The target is 6-carboxy-5,6,7,8-tetrahydropterin synthase from a marine sediment metagenome.

Target sequence: MIITISRSIEIDAGHRVPFHISKCKHLHGHRWKITAFLRAECVVPDDMRAADSGMVLDYGVLKSIMMEHIHDVFDHRMILWAEDPIQCFRDKIYVVTALIPNQPLDEYLEMTEEGLGTSVVVVPMIPTAENLARYWAELIDPYIRAKLAAPARLIGLEVQETPNSTATHWIE

Starting minibinder: MYKVKMAIREDYIVLRGKELNVKIPKEDIISLEIEQLSDDRYFITLIANVRLNGKEPEPKIFLIFLFFLN

Co-folded model of the target and the binder:
Amino acid sequence: MIITISRSIEIDAGHRVPFHISKCKHLHGHRWKITAFLRAECVVPDDMRAADSGMVLDYGVLKSIMMEHIHDVFDHRMILWAEDPIQCFRDKIYVVTALIPNQPLDEYLEMTEEGLGTSVVVVPMIPTAENLARYWAELIDPYIRAKLAAPARLIGLEVQETPNSTATHWIE
Amino acid sequence: MYKVKMAIREDYIVLRGKELNVKIPKEDIISLEIEQLSDDRYFITLIANVRLNGKEPEPKIFLIFLFFLN
Repeated sequence: MIITISRSIEIDAGHRVPFHISKCKHLHGHRWKITAFLRAECVVPDDMRAADSGMVLDYGVLKSIMMEHIHDVFDHRMILWAEDPIQCFRDKIYVVTALIPNQPLDEYLEMTEEGLGTSVVVVPMIPTAENLARYWAELIDPYIRAKLAAPARLIGLEVQETPNSTATHWIE
Repeated sequence: MYKVKMAIREDYIVLRGKELNVKIPKEDIISLEIEQLSDDRYFITLIANVRLNGKEPEPKIFLIFLFFLN
């Protein structure tokens, strides 16, 4: 029996698409949903317990791969093309997660100098949803092949940029 | 990445957190754009002249993923 298995992660990231379209060249942000699709072959189950056991283990490994190689690299970052002219300002870009509290602000701890981390992540292509879907699939596929059991293979990666804007890279 | 609480006041914007703590007067704001991403999530592009870590004031670009606590 052939089953498609999927796992999603979410990141908050900014990007821009330089020079092609005037309305898309502004820096802007999204809450991205990134879904990996794997094809799995299950043994025809005489015993549902065996099938469920195998799927749970592969699922956890897939999550870890996506977190390590996509989420932890790109979350709360500005994704810029290596040749984007805006790169000359990269040292002036700060990516911030902000809350508006439901109560007035109180005094907070002072900023530490070690908190200035990197705000930009650079990619070798224009960071459209289509290109990122391919790029991210290529990043995780070797780890999936190395770490998941033989019946599961990455067959696609879907990038949802907005609720109405989705790109999918299919490997097969 | 900087985690902060944000306040928008008549004359200034405050970003207050453990690793980033700035008060930006309205006259120092070069550009402020707000895009709603969902019911309770916004993306803000804030360009302002600020002093960080004792450096000379200079334009900084803050890309702010903003959400509300319930």

Every structure and binding outcome here is a computed prediction, and nothing has been measured.

## Trial 1

Problem: Does M1H+K60Y weaken or strengthen the starting binder's grip on the target?

Solution: It strengthens the predicted grip. In the binder's terminal loop, H1 rests against target H76, as methionine did. On strand 6, Y60 keeps the contact with target Y94 and adds K92, while binder I61 reaches target L27. An aromatic ring may suit a neighbouring lysine better than another positive charge does, but neither mutation is tested alone. Both are carried forward.

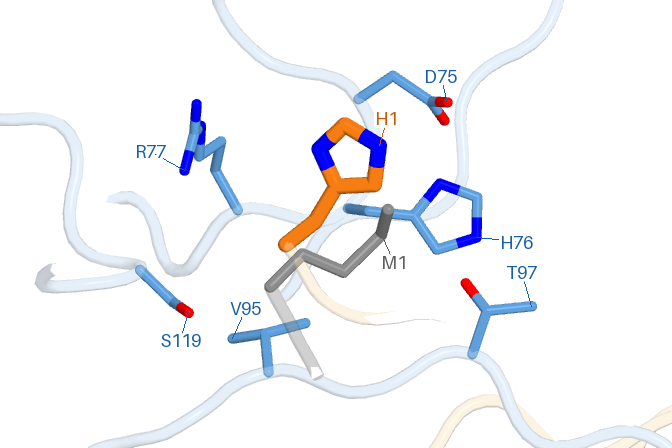
M1H beside target H76, V95 and T97, with the old side chain gray, the new one orange and target residues blue. In every panel, a dashed line is a polar contact in that particular model; the text goes by what most predictions agree on, which may be fewer bonds.

## Trial 2

Problem: What does adding K5Q to the best design so far do to binding?

Solution: It weakens predicted binding. On binder strand 1, K5 lies against target P101. Glutamine instead nestles against target L105, Y108 and L109 and hydrogen bonds to their backbone. Other contacts appear, although binder F65 leaves target G29. These shifts do not clearly explain the decline, so new hydrogen bonds are no guarantee of improvement. K5 stays.

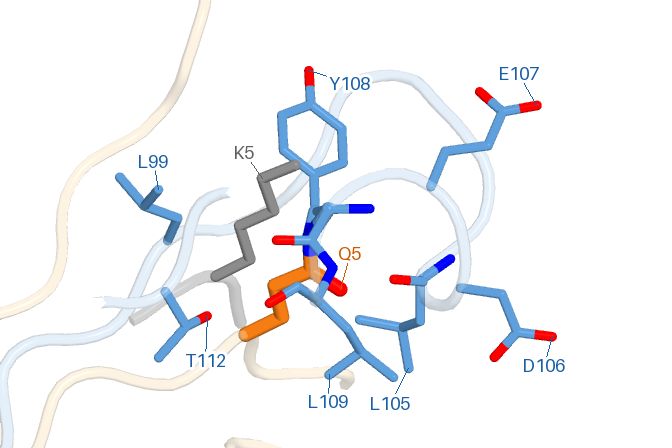
K5Q with target L105, Y108 and L109.

## Trial 3

Problem: Is complex formation favoured or disfavoured by R9E?

Solution: Neither; it is predicted to be about the same. R9, on binder strand 1, only grazes target P104 and L105, and glutamate makes no lasting contact. The position is probably too peripheral for a charge reversal to matter. R9 is retained.

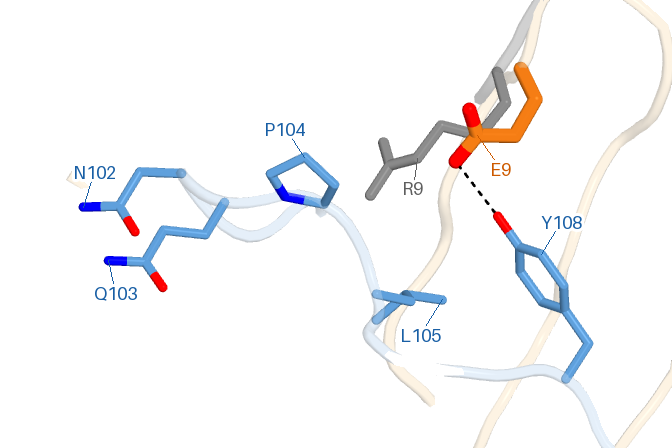
R9E near target P104 and L105.

## Trial 4

Problem: Can you tell me whether N21M+Y60W affects binding?

Solution: It seems to: predicted binding weakens greatly. Beforehand, N21 on binder strand 3 brushes target M111, and binder Y60 sits against target K92 and Y94. The variant cannot be placed reliably, so its contacts are unknown. Tryptophan may be too bulky here, but the methionine could also be responsible. Neither is kept.

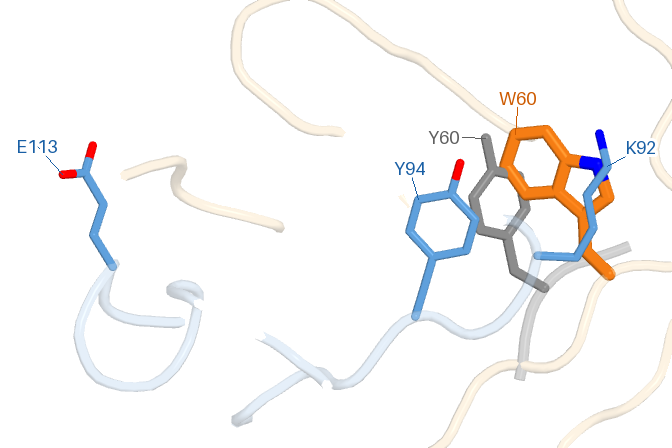
Y60W with target K92, Y94 and E113.

## Trial 5

Problem: Could L63Y weaken the interaction with the target?

Solution: Yes, the prediction is that it likely does. L63, on binder strand 6, tucks against target L27, M78, I93 and V95 while its backbone pairs with target Y94 and V96. The variant has no dependable modelled position, but a larger ring with a polar hydroxyl plausibly fits this hydrophobic patch poorly. L63 stays.

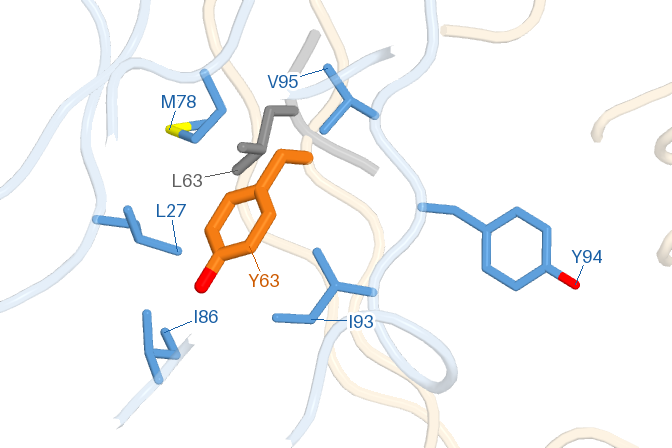
L63Y among target L27, M78, I93 and V95.

## Trial 6

Problem: Would you say L63K weakens or strengthens the binder's grip?

Solution: It weakens the predicted grip severely. Again the variant's placement is uncertain. Lysine would bring a charge into the nonpolar patch that leucine occupies, and stripping water from an unpaired charge is costly. That may be why it fares even worse than tyrosine. Leucine is retained.

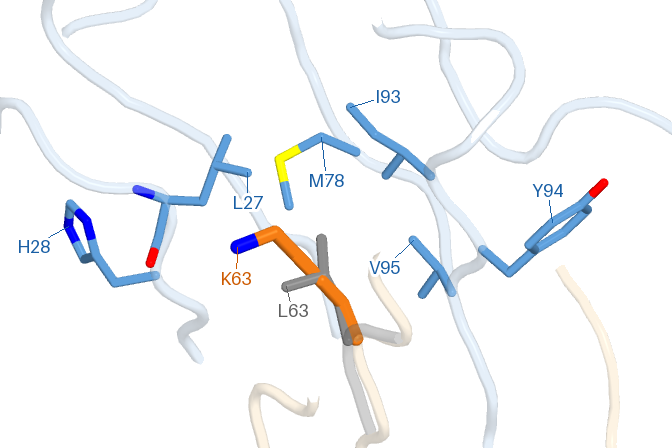
L63K laid onto the earlier design's pose, with target L27, M78, I93 and V95.

## Trial 7

Problem: What does L37I+F67E do to binding?

Solution: It greatly strengthens predicted binding. On binder strand 4, I37 gives up leucine's contact with target H30. On strand 6, E67 keeps the backbone hydrogen bond to target A98, but loses the one to I100 and the ring's packing against T97 and L99. Binder L63 also leaves target I93. These losses do not explain the gain, and neither mutation can be credited alone. Both join the best design so far.

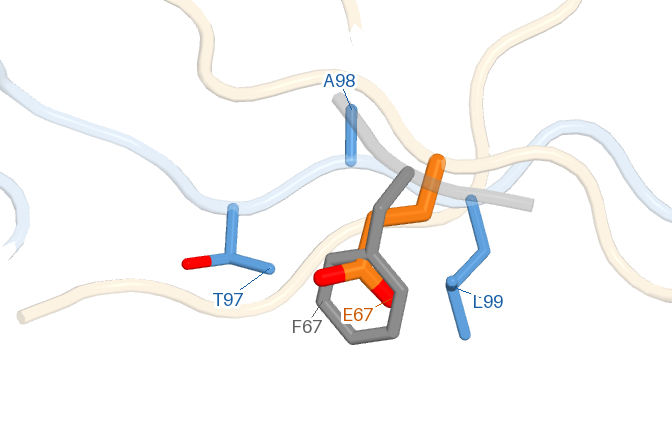
F67E alongside target T97, A98 and L99.

## Trial 8

Problem: Does Y12M+R16Y favour or disfavour complex formation?

Solution: It strongly disfavours it in the prediction. Both positions lie on binder strand 2. Residue 12 has no persistent target contact in either form. R16 hydrogen bonds to the backbone of target E107, whereas Y16 finds no stable partner. Losing that bond may matter, though either mutation could also disturb the binder's own fold. Both are dropped.

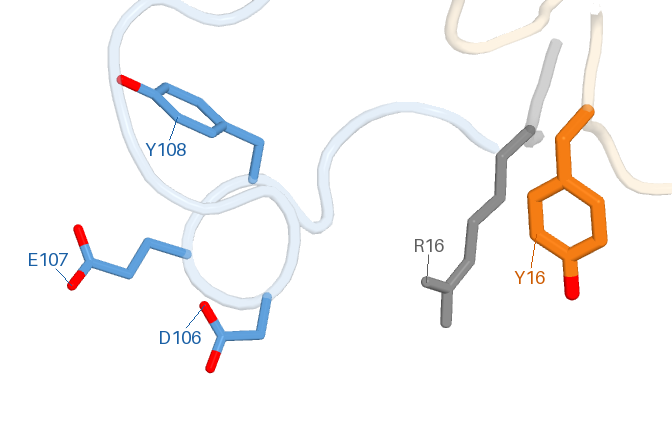
R16Y near target D106, E107 and Y108.

## Trial 9

Problem: Does F43Q affect how the binder holds the target?

Solution: It seems to: predicted binding improves. F43, on binder strand 5, leans on target G29 and H30. Glutamine stays against G29 and hydrogen bonds to its backbone, which a phenyl ring cannot do. Binder R41 gains a salt bridge to target D12, and binder I37 and E67 meet target H30 and T97 respectively, though binder L66 leaves target A98. A neutral polar side chain appears to suit this stretch of backbone. Q43 is carried forward.

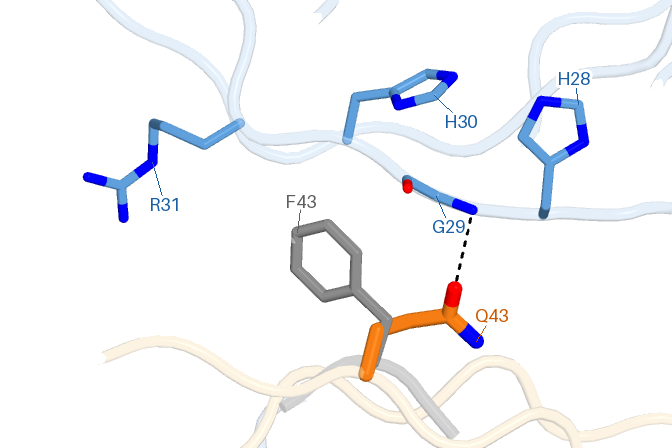
F43Q with target H28, G29, H30 and R31.

## Trial 10

Problem: Could E19N weaken the interaction?

Solution: Unlikely; it is expected to stay similar. E19, in a binder loop, skims target T112 and L116. Asparagine settles against L116 and pairs backbone to backbone with target E114, while binder Y2 bonds to the backbone of target L116. The added contacts bring no evident benefit, and E19 remains.

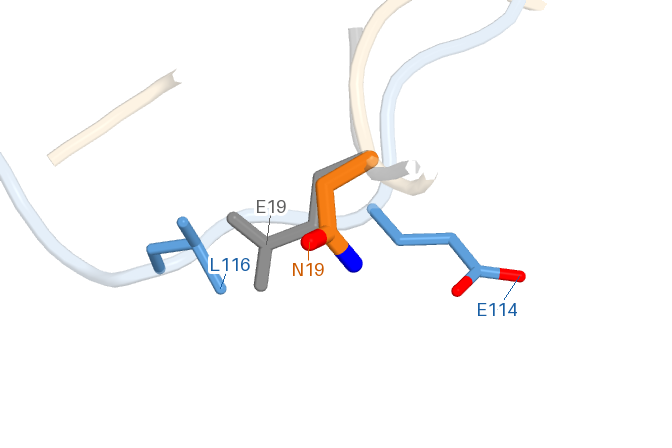
E19N beside target E114 and L116.

## Trial 11

Problem: Does V4F+V14M loosen or tighten the binder's grip?

Solution: It loosens the modelled grip. V4, on binder strand 1, touches target V96 and A98. Phenylalanine preserves the backbone pairing with target T97 and L99 but loses A98, and binder Y2 shifts from target Y94 to V96. Residue 14, on binder strand 2, has no sustained target contact either way. The ring may be too large at position 4, although its effect is not isolated. Both valines stay.

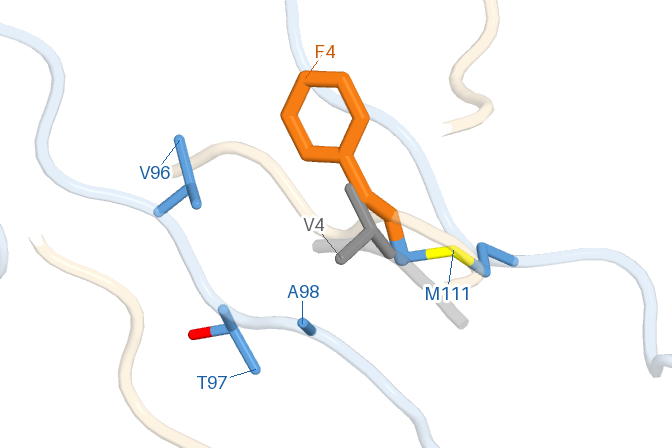
V4F with target V96, T97 and A98.

## Trial 12

Problem: What does Q43R do to binding?

Solution: It weakens predicted binding. Like glutamine, arginine touches target G29 and bonds to its backbone, so that bond alone cannot explain glutamine's advantage. Despite gains elsewhere, binder I37 and E67 lose their packing against target H30 and T97 respectively. Arginine's length, or its charge near target R31, may be unfavourable. Q43 stays.

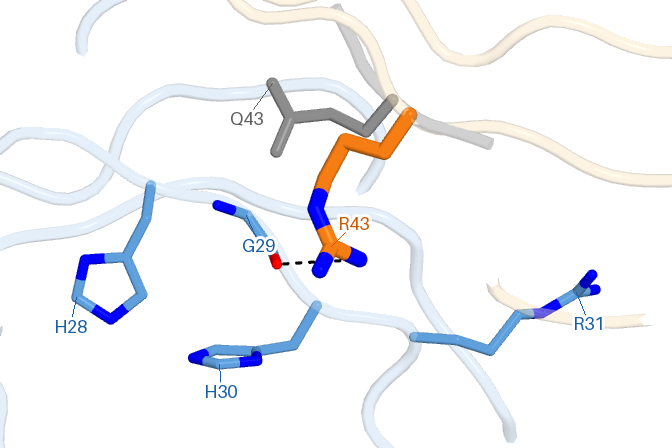
Q43R with target G29, H30 and R31.

## Trial 13

Problem: Is complex formation favoured or disfavoured by E19L+Y60D?

Solution: Heavily disfavoured, according to the prediction. Binder E19 has only glancing contact with target T112 and L116, while binder Y60 lies against target K92 and Y94. No trustworthy arrangement emerges for the variant. Aspartate might attract K92, yet it removes the ring, a plausible cost that cannot be separated from the effect of E19L. Neither is kept.

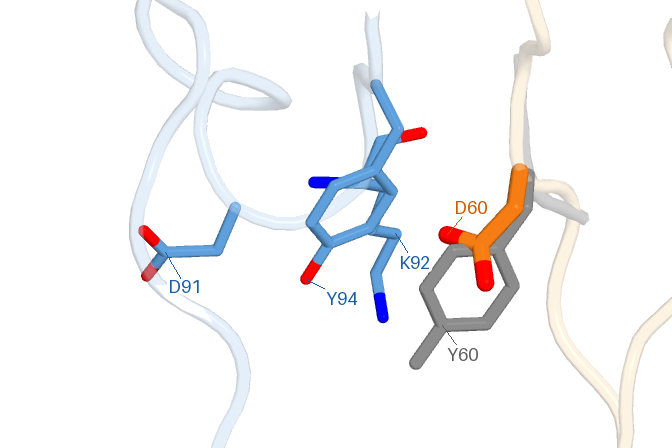
Y60D laid onto the earlier design's pose, with target D91, K92 and Y94.

## Trial 14

Problem: Can you tell me whether L69Q affects binding?

Solution: It doesn't appear to in the prediction. L69, in the binder's tail, touches target L99, and glutamine lets that contact go. This bit of hydrophobic packing therefore seems dispensable. The best design so far keeps L69.

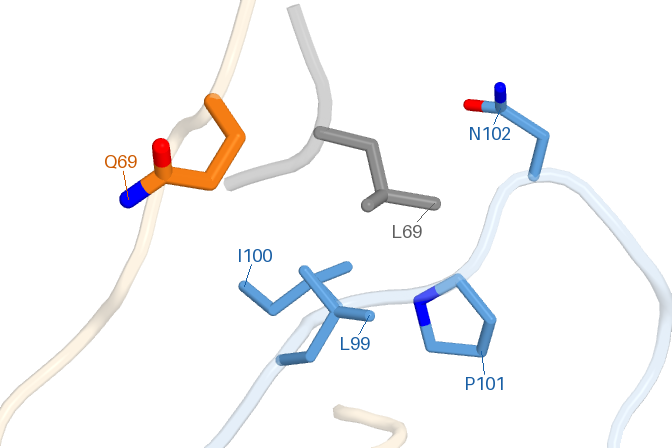
L69Q near target L99, I100 and P101.

## Trial 15

Problem: Could Y60F+L69R weaken the interaction?

Solution: Unlikely; predicted binding stays similar. Binder F60 meets target K92 and Y94 just as tyrosine does, suggesting that the ring matters more than its hydroxyl. Binder R69 hardly reaches target L99, consistent with a tolerant tail. Neither mutation is adopted.

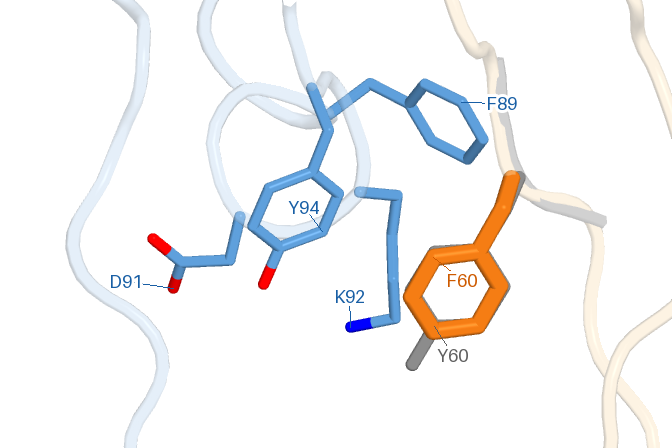
Y60F with target F89, K92 and Y94.

## Trial 16

Problem: Would you say L20I+R41L weakens or strengthens the grip?

Solution: It strengthens the predicted grip. In a binder loop, L20 only grazes target V96 and L116, whereas isoleucine sits against Y94 and L116. On binder strand 5, L41 forfeits the salt bridge to target D12 but keeps the contact with target R31, now without a positive charge of its own. Closer packing and less repulsion may each help, though their shares are unknown. Both are kept.

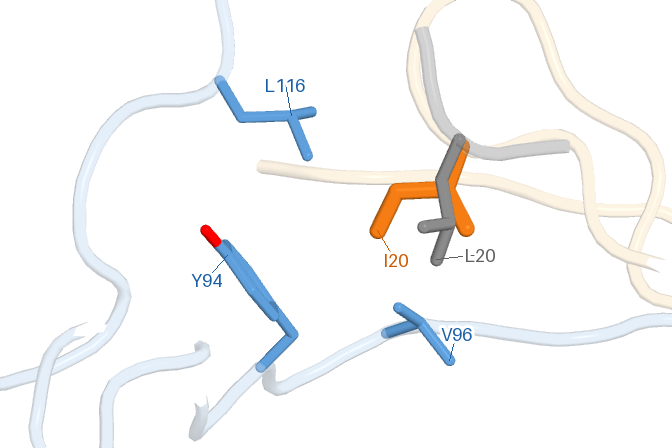
L20I among target Y94, V96 and L116.

## What the target wants

The best design overall carries M1H+L20I+L37I+R41L+F43Q+K60Y+F67E and is predicted to bind far better than the starting one.

Final sequence: HYKVKMAIREDYIVLRGKEINVKIPKEDIISLEIEQISDDLYQITLIANVRLNGKEPEPYIFLIFLEFLN

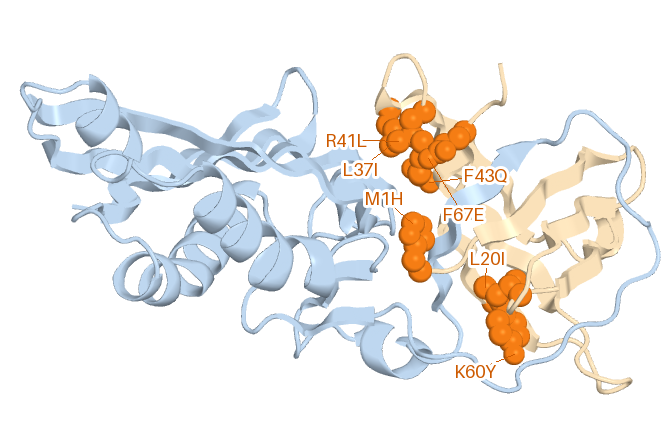
The final complex, with the target pale blue, the binder pale orange and side chains that differ from the start as orange spheres.

The predictions favour a binder that pairs its backbone with the target from K92 to L99. Binder I61, L63, F65 and E67 do this along strand 6, joined by Y2, V4 and M6 near the amino terminus. Position 63 is best served by leucine among the residues tried, probably because its surroundings are nonpolar. Position 60 accepts tyrosine or phenylalanine against target K92 and Y94, and position 4 appears to suit compact valine.

Beside target G29, the predictions prefer glutamine at binder position 43 to phenylalanine or arginine. From paired mutations only, they also favour H1, I20, I37, L41 and E67, with the large gain from L37I+F67E unexplained by the contacts. Binder positions 9 and 69 seem tolerant.

The predictions argue against tyrosine and especially lysine at binder position 63, and against glutamine in place of K5. Tryptophan or aspartate at 60, phenylalanine at 4 and tyrosine at 16 also look best avoided, although each is tested only alongside another mutation.